The target is a DUF2690 domain-containing protein from Arthrobacter.

Target sequence: MWKRKAVAALILAGGMALGLPTGAQAAPAHHPLEGTDPTATGCNIGAYVVKSWDMRNAVYNEVQGLAQLVYSPACGMNWVNVYGFTSGNSYRVVMHGHAEGSSFYETAVGAGGSAATLQTYAPGSTCVDVMWQISNTTSLFREGWGTSTIC

Starting minibinder sequence: NMKIELNLDLSDEQYDKLMEALEPYKDYYTINDDDTLVIDTGDDDELADEIFEALIKLLWEFGDPPSDRIKVIR

Here is the predicted structure of the unmutated complex.
């Protein structure tokens, strides 16, 4: 069922992208696996780490977590893993894809935890922005952070 | 008590977009004569985090490395 909005700014079923009206309306375009789980989709099979960051706490001058950008050649998808080691902090990552239809994906863990963001389509030299941060869970202060753009 | 310092070496278009994005937070920032913007939310660390996230995302849309432009000061 197709719904007409009062303005021609739609978010419509992806199958209409090639036939959609032009002018004041733009249909979003994105990869079918955009924003999905890398394990549930099988994209994690054969994936490899492209870049790693030691998450250094600037207050204590010590590495307290690990962030990894992972690429799936089978799917053309990227995601970020995060691992937290040291008690008392939250270890968070944010990923932003540069391809059309990409979004911001994030996850966070405590000590002893690990997680992966949802994935974004960024094959070949398509860039991804990554931020990692360490926040103190008691004071809610940011105790370390960094960003990179990987192409 | 997080303070955020932002370098304003931006194009006119980027500066206008920054000011638009910061309009909800106008009571919390000062623009210094050395072209830096300082955000101070006092004890409201949740608001400081909110503003920090907005700045990161905006700088990424500009294609600017946020680590080159933002300092977080305790």
């Amino acid at each position: 069922m197709w719904k007409r909005k009062a303005v021609a700014a739609l978010i419509l079923a992806g199958g209409m992208a090639l036939g959609l009206p032009t002018g004041a309306q733009a249909a979003p375009a994105h990869h079918p696996l955009e924003g999905t789980d890398p394990t549930a989709t099988g994209c994690n099979i054969g994936a490899y780490v492209v870049k790693s960051w030691d998450m250094r706490n600037a207050v204590y001058n010590e590495v307290q977590g690990l962030a990894q950008l992972v690429y799936s050649p089978a799917c053309g998808m990227n995601w970020v893993n995060v691992y937290g080691f040291t008690s008392g902090n939250s270890y968070r990552v944010v990923m932003h894809g540069h391809a059309e239809g990409s979004s911001f994906y994030e996850t966070a863990v405590g000590a002893g935890g690990s997680a992966a963001t949802l994935q974004t389509y960024a094959p070949g030299s398509t860039c991804v922005d990554v931020m990692w941060q360490i926040s103190n869970t008691t004071s809610l202060f940011r105790e370390g952070w960094g960003t990179s753009t990987i192409c | 008590n997080m303070k955020i310092e932002l370098n304003l070496d931006l194009s006119d278009e980027q500066y206008d977009k920054l000011m638009e994005a910061l309009e909800p937070y106008k009571d919390y920032y000062t623009i210094n004569d050395d072209d830096t913007l300082v955000i101070d939310t006092g004890d409201d660390d949740e608001l400081a985090d909110e503003i920090f996230e907005a700045l990161i995302k905006l700088l990424w849309e500009f294609g600017d490395p946020p680590s080159d432009r933002i300092k977080v000061i305790r």

Nothing here is measured in the laboratory: all structures and changes in binding are computed.

## Mutant 1: F52N

F52N comes out far behind the starting design in the prediction. Phe52, on the binder's second helix, rests against the target's Met131, Arg142 and Trp145. The mutant has no reliably modelled placement, probably because a small polar amide cannot cover these side chains as a phenyl ring does.

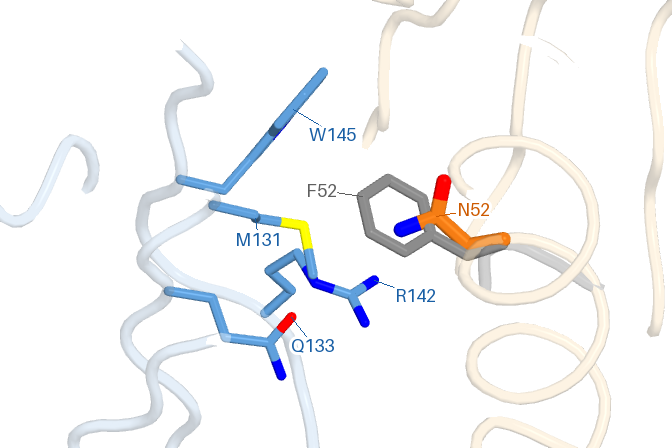
F52N overlaid on the earlier pose near target Met131, Arg142 and Trp145, with the old side chain gray, the new one orange and target residues blue. Here and below, any dashes link polar atoms that lie close in one sampled model; the discussion ignores those that don't recur across predictions.

## Mutant 2: A48Q

The calculation strongly disfavors A48Q. The binder's Ala48, on the same helix, has no persistent contact with the target, yet with glutamine the binding mode becomes uncertain. The contacts offer no explanation.

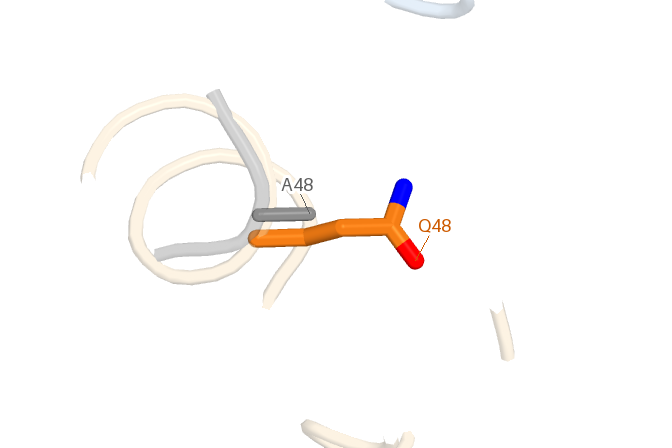
A48Q overlaid on the earlier pose, with no target residue close enough to draw.

## Mutant 3: W60L

W60L is predicted to bind far more weakly. The binder's Trp60, further along the helix, spreads over the target's Val94, His96, Phe104, Asp129, Val130, Met131 and Thr147. Leucine yields no dependable complex, suggesting that this patch needs the indole's broad surface as well as its hydrophobicity.

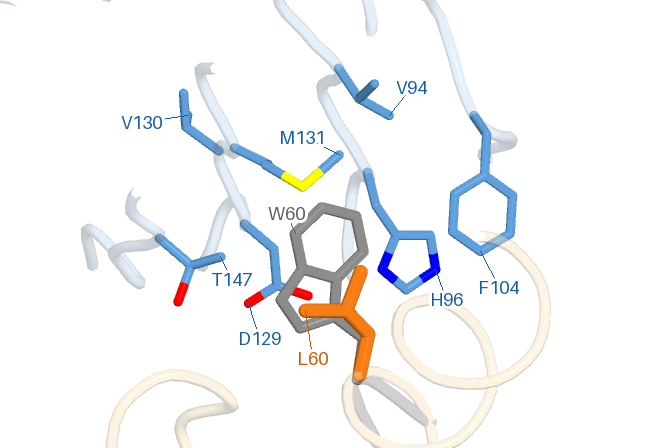
W60L overlaid on the earlier pose near target Val94, His96, Phe104 and Met131.

## Mutant 4: E53D/I56K/S67D

E53D/I56K/S67D falls far behind in the prediction. In the binder's helix, Glu53 forms a salt bridge with target Arg92, and Ile56 lies against target Met131 and Trp145; the binder's loop residue Ser67 hydrogen-bonds to target Thr147. The mutant's position is unresolved. A charged lysine on a hydrophobic patch is a plausible cause, but the replacements cannot be separated.

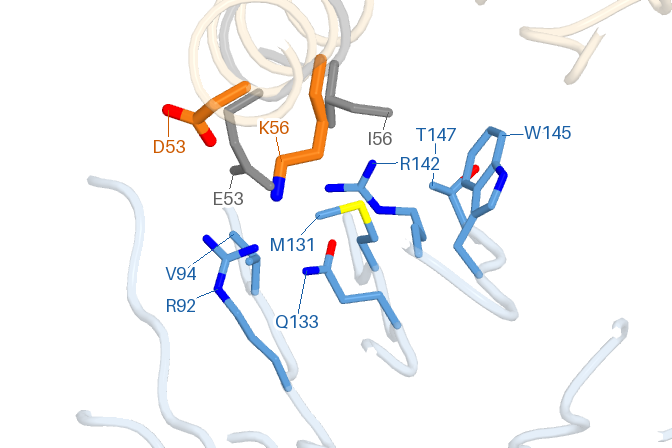
I56K and E53D overlaid on the earlier pose near target Arg92, Met131 and Trp145.

## Mutant 5: K57G

K57G is heavily disfavored by the calculation. The binder's Lys57 leans on the target's Phe104, whereas the mutant cannot be placed with confidence. Glycine removes that packing surface and tends to destabilize helices, so either effect may contribute.

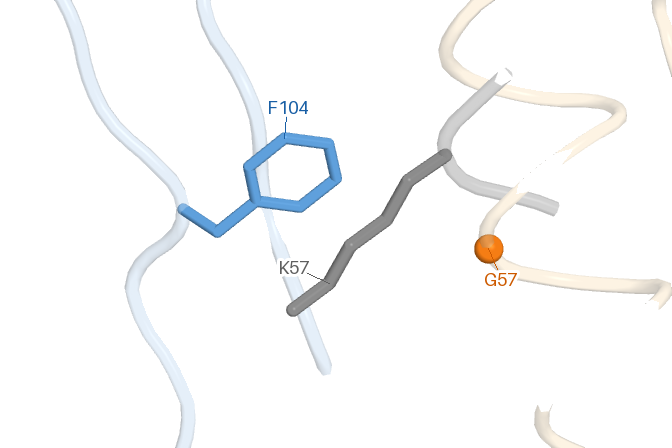
K57G beside target Phe104.

## Mutant 6: I70Y

Predicted binding is much weaker with I70Y. Ile70, on the binder's fourth strand, sits against the target's Trp145. Tyrosine leaves the docking uncertain, perhaps because its ring is too bulky for a space that suits a compact, branched side chain.

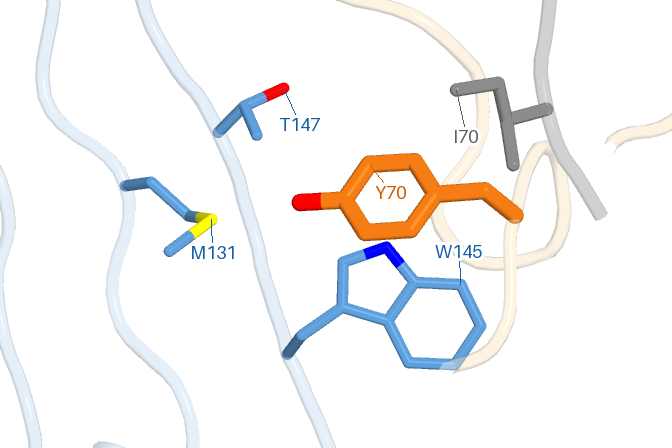
I70Y near target Met131, Trp145 and Thr147.

## Mutant 7: D49E/F52E/W60D

The prediction puts D49E/F52E/W60D far behind, with no settled binding mode. The binder's Asp49, which pairs with target Arg142, is lengthened, while its Phe52 and Trp60 become acidic. Losing those aromatic surfaces probably matters, since each position is already sensitive on its own.

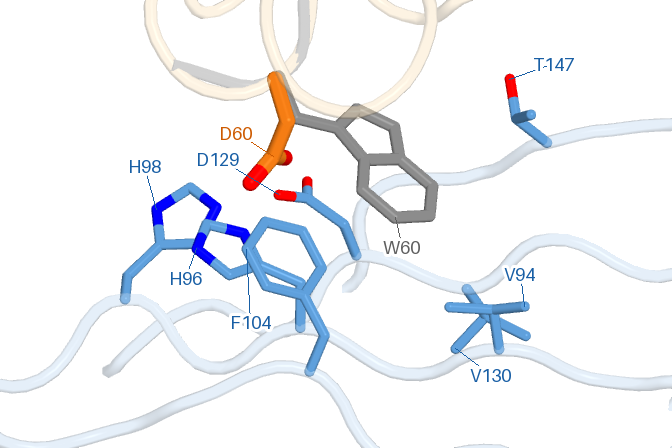
W60D overlaid on the earlier pose near target Val94, His96, Phe104 and Asp129.

## Mutant 8: D45Q/K57H/P66K

D45Q/K57H/P66K is expected to bind far more weakly. The binder's Asp45, in the second helix, only grazes the target loop of Ser139, Leu140 and Phe141. Its Lys57 meets target Phe104, and its loop residue Pro66 rests on target Thr147. No convincing complex emerges, and no single replacement can be blamed. The starting sequence remains the best design so far.

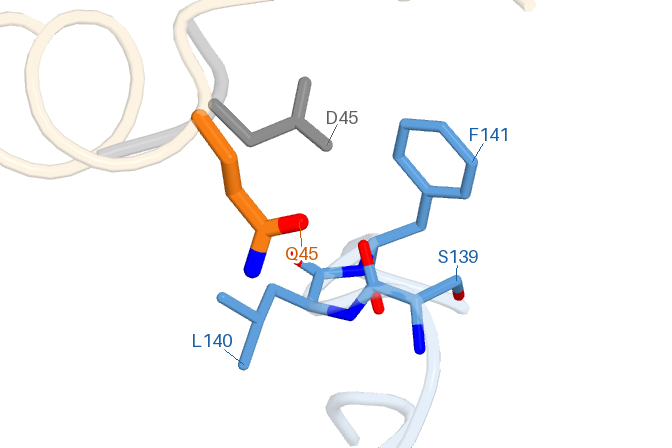
D45Q overlaid on the earlier pose beside target Ser139, Leu140 and Phe141.

## Mutant 9: A48Q/P65N/S67Q

A48Q/P65N/S67Q comes out ahead in the prediction and becomes the best design so far. In the binder's loop, Asn65 hydrogen-bonds to target Thr147, where proline made no lasting contact. Gln67 keeps the backbone-mediated bonds to Thr147, gives up serine's side-chain-to-side-chain bond and adds packing against target Trp145. Elsewhere, binder Phe52 and Arg74 lose touch with target Met131 and Val59, respectively.

Better anchoring of the loop may explain the gain, although no replacement can be credited individually. Gln48 still makes no steady contact, and why it is tolerated here but not alone is unclear.

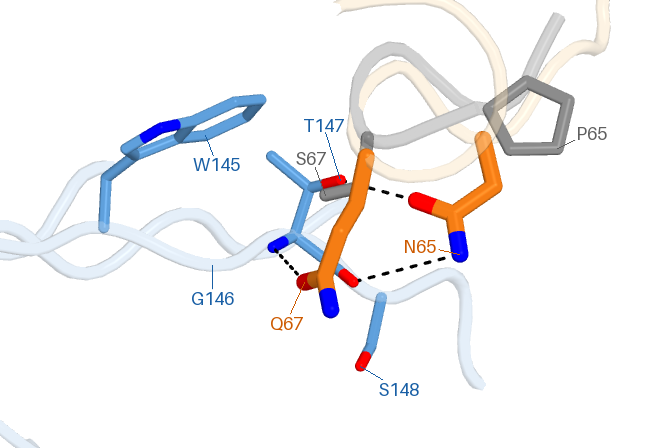
S67Q and P65N beside target Trp145, Gly146, Thr147 and Ser148.

## Mutant 10: E46D/W60Q/D64S

Against this new reference, E46D/W60Q/D64S is strongly disfavored by the calculation and has no reliable placement. The binder's Glu46 merely brushes target Leu140, and its Asp64 has no stable contact. Removing Trp60 from the patch around target Val94, Phe104 and Met131 is therefore the likeliest cause.

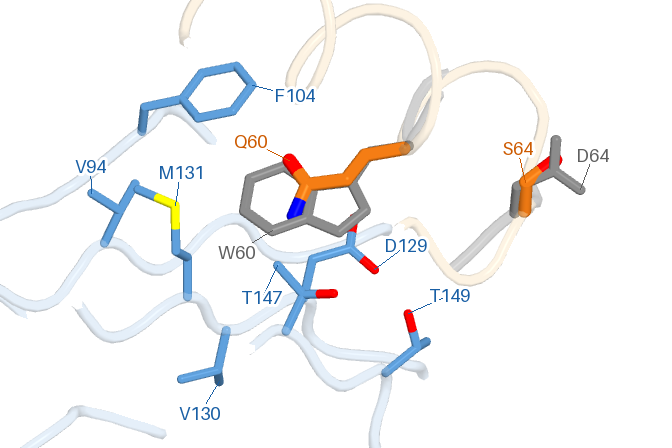
W60Q and D64S overlaid on the earlier pose near target Val94, Phe104, Met131 and Thr147.

## Mutant 11: Q67M

Q67M is predicted to bind much more weakly. The binder's Gln67 both packs against target Trp145 and hydrogen-bonds to Thr147. Methionine is similar in length but leaves the complex poorly defined, hinting that polarity matters at this loop position.

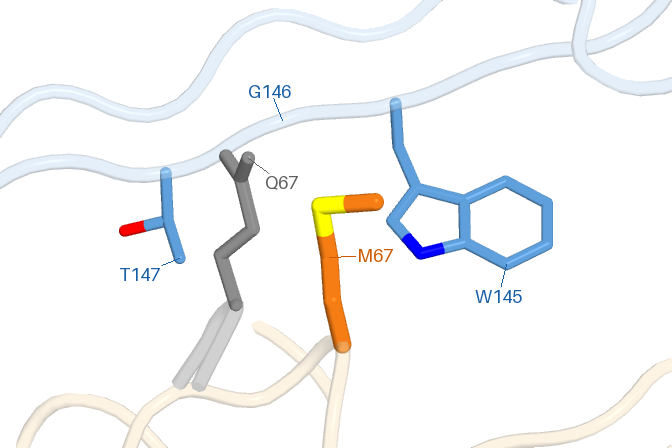
Q67M beside target Trp145, Gly146 and Thr147.

## Mutant 12: Q67N

Q67N also lands far behind in the prediction. The binder's Asn67 still hydrogen-bonds to target Thr147, but loses the bond from its own backbone and the packing on Trp145. The binder shifts: its Glu46 meets target Leu140 and its Lys57 pairs with target Glu106, but its Glu53 also approaches that like-charged residue. An amide alone seems insufficient; glutamine's reach may help hold the loop in place.

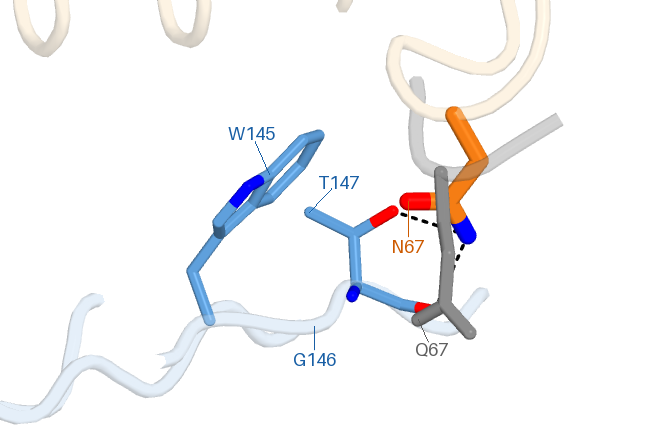
Q67N beside target Trp145, Gly146 and Thr147.

## Mutant 13: W60Q

The calculation disfavors W60Q by a wide margin. Without the binder's indole on target Val94, Phe104 and Met131, no trustworthy arrangement is found. This replacement alone could thus account for the outcome of E46D/W60Q/D64S.

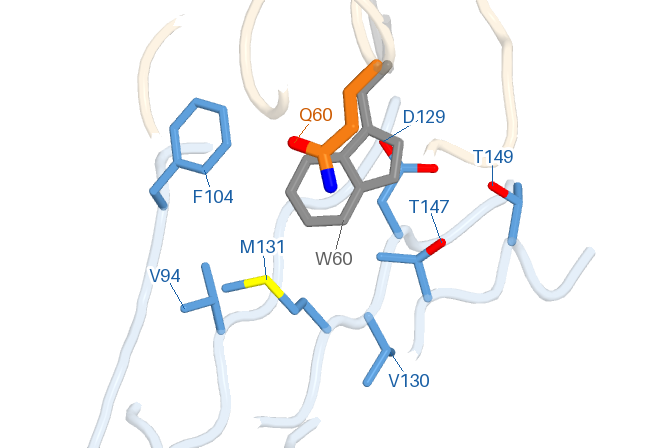
W60Q overlaid on the earlier pose near target Val94, Phe104, Met131 and Thr147.

## Mutant 14: D45A

D45A is predicted to bind more tightly and is carried forward. Where the binder's Asp45 only skimmed target Ser139, alanine packs against Leu140 and Phe141. Nearby, binder Glu46 reaches target Leu140, Gln48 reaches Phe141 and Asp49 gains a salt bridge with Arg92, although binder Arg74 leaves Phe141. A small, nonpolar, helix-favoring residue plausibly lets this end of the helix settle against the hydrophobic target loop.

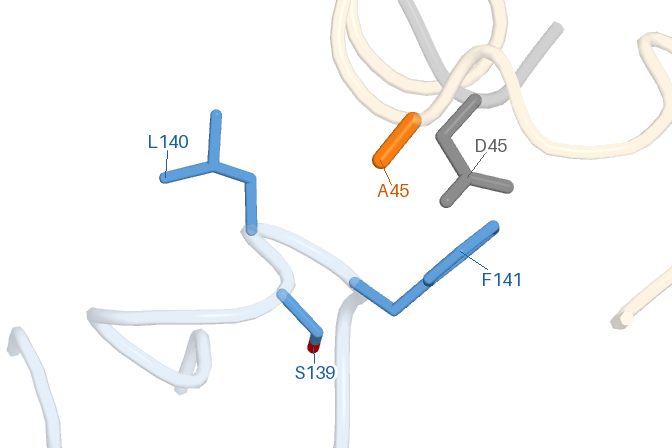
D45A beside target Ser139, Leu140 and Phe141.

## Mutant 15: W60Q

With Ala45 in place, W60Q comes out far behind the best design so far in the prediction. The binder's Trp60 here covers target His96 as well as Val94, Phe104 and Met131, and glutamine again gives no dependable complex. The added packing at the helix's other end apparently cannot compensate.

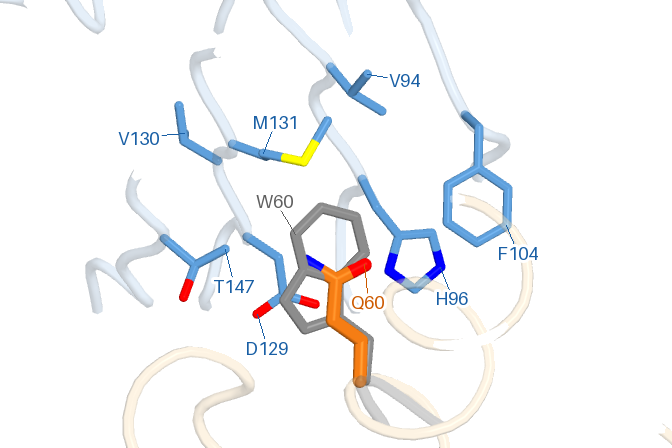
W60Q overlaid on the earlier pose near target Val94, His96, Phe104 and Met131.

## Mutant 16: I70W

For I70W, computed binding is far weaker. Exchanging the binder's Ile70 for an indole beside target Trp145 leaves the placement uncertain. Together with I70Y, this suggests there is little room for a large aromatic side chain.

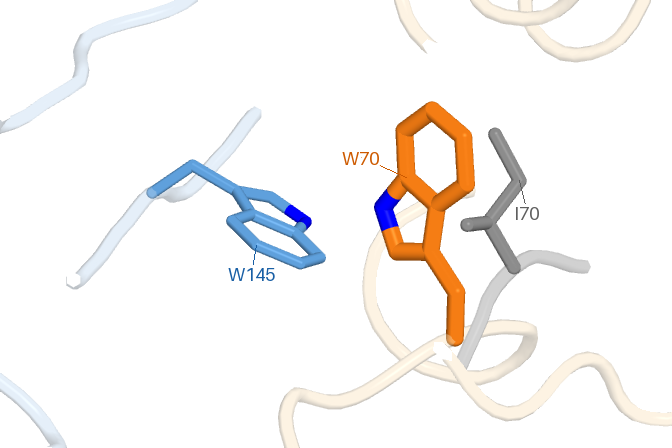
I70W beside target Trp145.

## Mutant 17: F52Y

F52Y is sharply disfavored by the calculation. The binder's Tyr52 keeps phenylalanine's packing on target Arg142 and Trp145 and adds a hydrogen bond to Trp145. However, the binder moves. Its Trp60 regains target Thr147, but Ala45 leaves target Phe141, and Asp49 loses its salt bridge to Arg92 and hydrogen bond to Gln133. Accommodating the hydroxyl seems to cost more than the new bond returns.

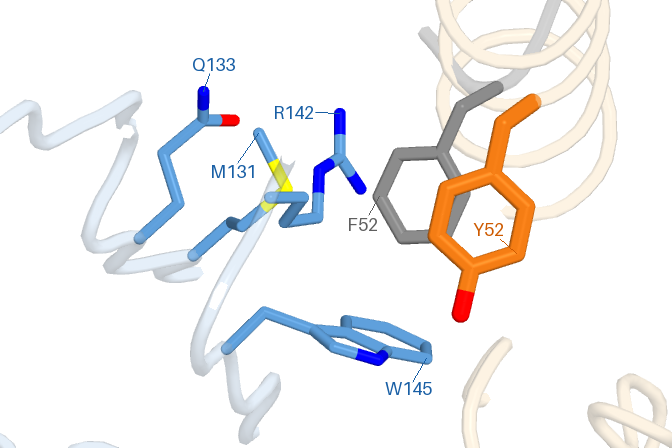
F52Y near target Met131, Gln133, Arg142 and Trp145.

## Mutant 18: E53M

E53M is favored by the calculation and is kept. The binder's Glu53 forms a salt bridge with target Arg92 but lies close to the similarly charged Glu106. Methionine instead packs against Arg92 and Met131. Relief of repulsion and added nonpolar contact probably outweigh the lost bridge, especially as binder Asp49 still pairs with Arg92.

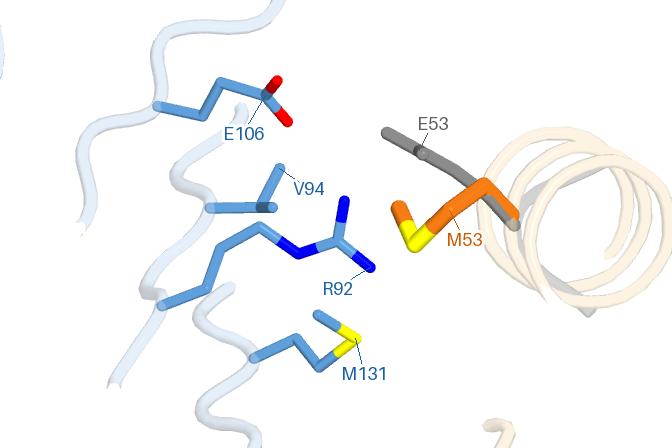
E53M near target Arg92, Val94, Glu106 and Met131.

## The final design

The best design overall carries D45A/A48Q/E53M/P65N/S67Q. It is predicted to bind far more tightly than the starting design, with a confidently modelled interface.

Final sequence: NMKIELNLDLSDEQYDKLMEALEPYKDYYTINDDDTLVIDTGDDAELQDEIFMALIKLLWEFGDNPQDRIKVIR

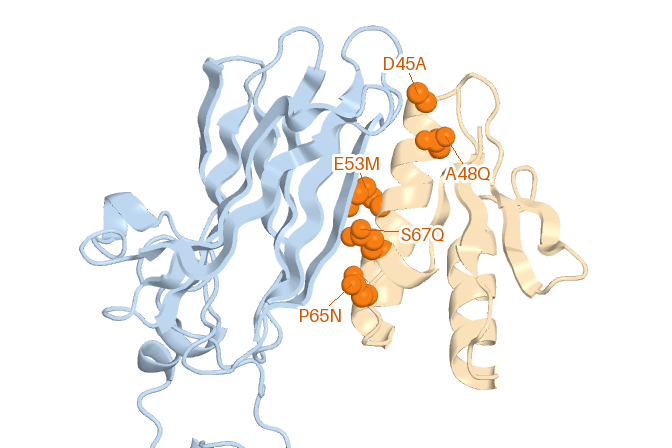
The final complex, with the target pale blue, the binder pale orange and side chains that differ from the start as orange spheres.

## What the target wants from a binder

The predictions favor a helix that lays hydrophobic side chains across the target's strands. Binder Trp60 covers the patch around target Val94, His96, Phe104 and Met131, while Phe52 meets target Arg142 and Trp145. Binder Ile56 and Met53 pack on target Met131, Lys57 on Phe104, and the compact Ile70 and Val72 on Trp145.

At the edges, the calculation favors a small nonpolar residue at binder position 45, facing target Leu140 and Phe141, and retains Asp49 to pair with target Arg92 and Arg142. In the binder's loop, Asn65 and Gln67 supply hydrogen bonds to target Thr147, with Gln67 long enough to pack on Trp145 too.

The predictions argue against smaller or polar substitutes for binder Trp60, polar groups at position 52, large aromatics at 70, glycine at 57, and methionine or asparagine in place of Gln67. They also prefer methionine to glutamate at 53, near target Glu106, so a salt bridge is worth judging together with the charges around it.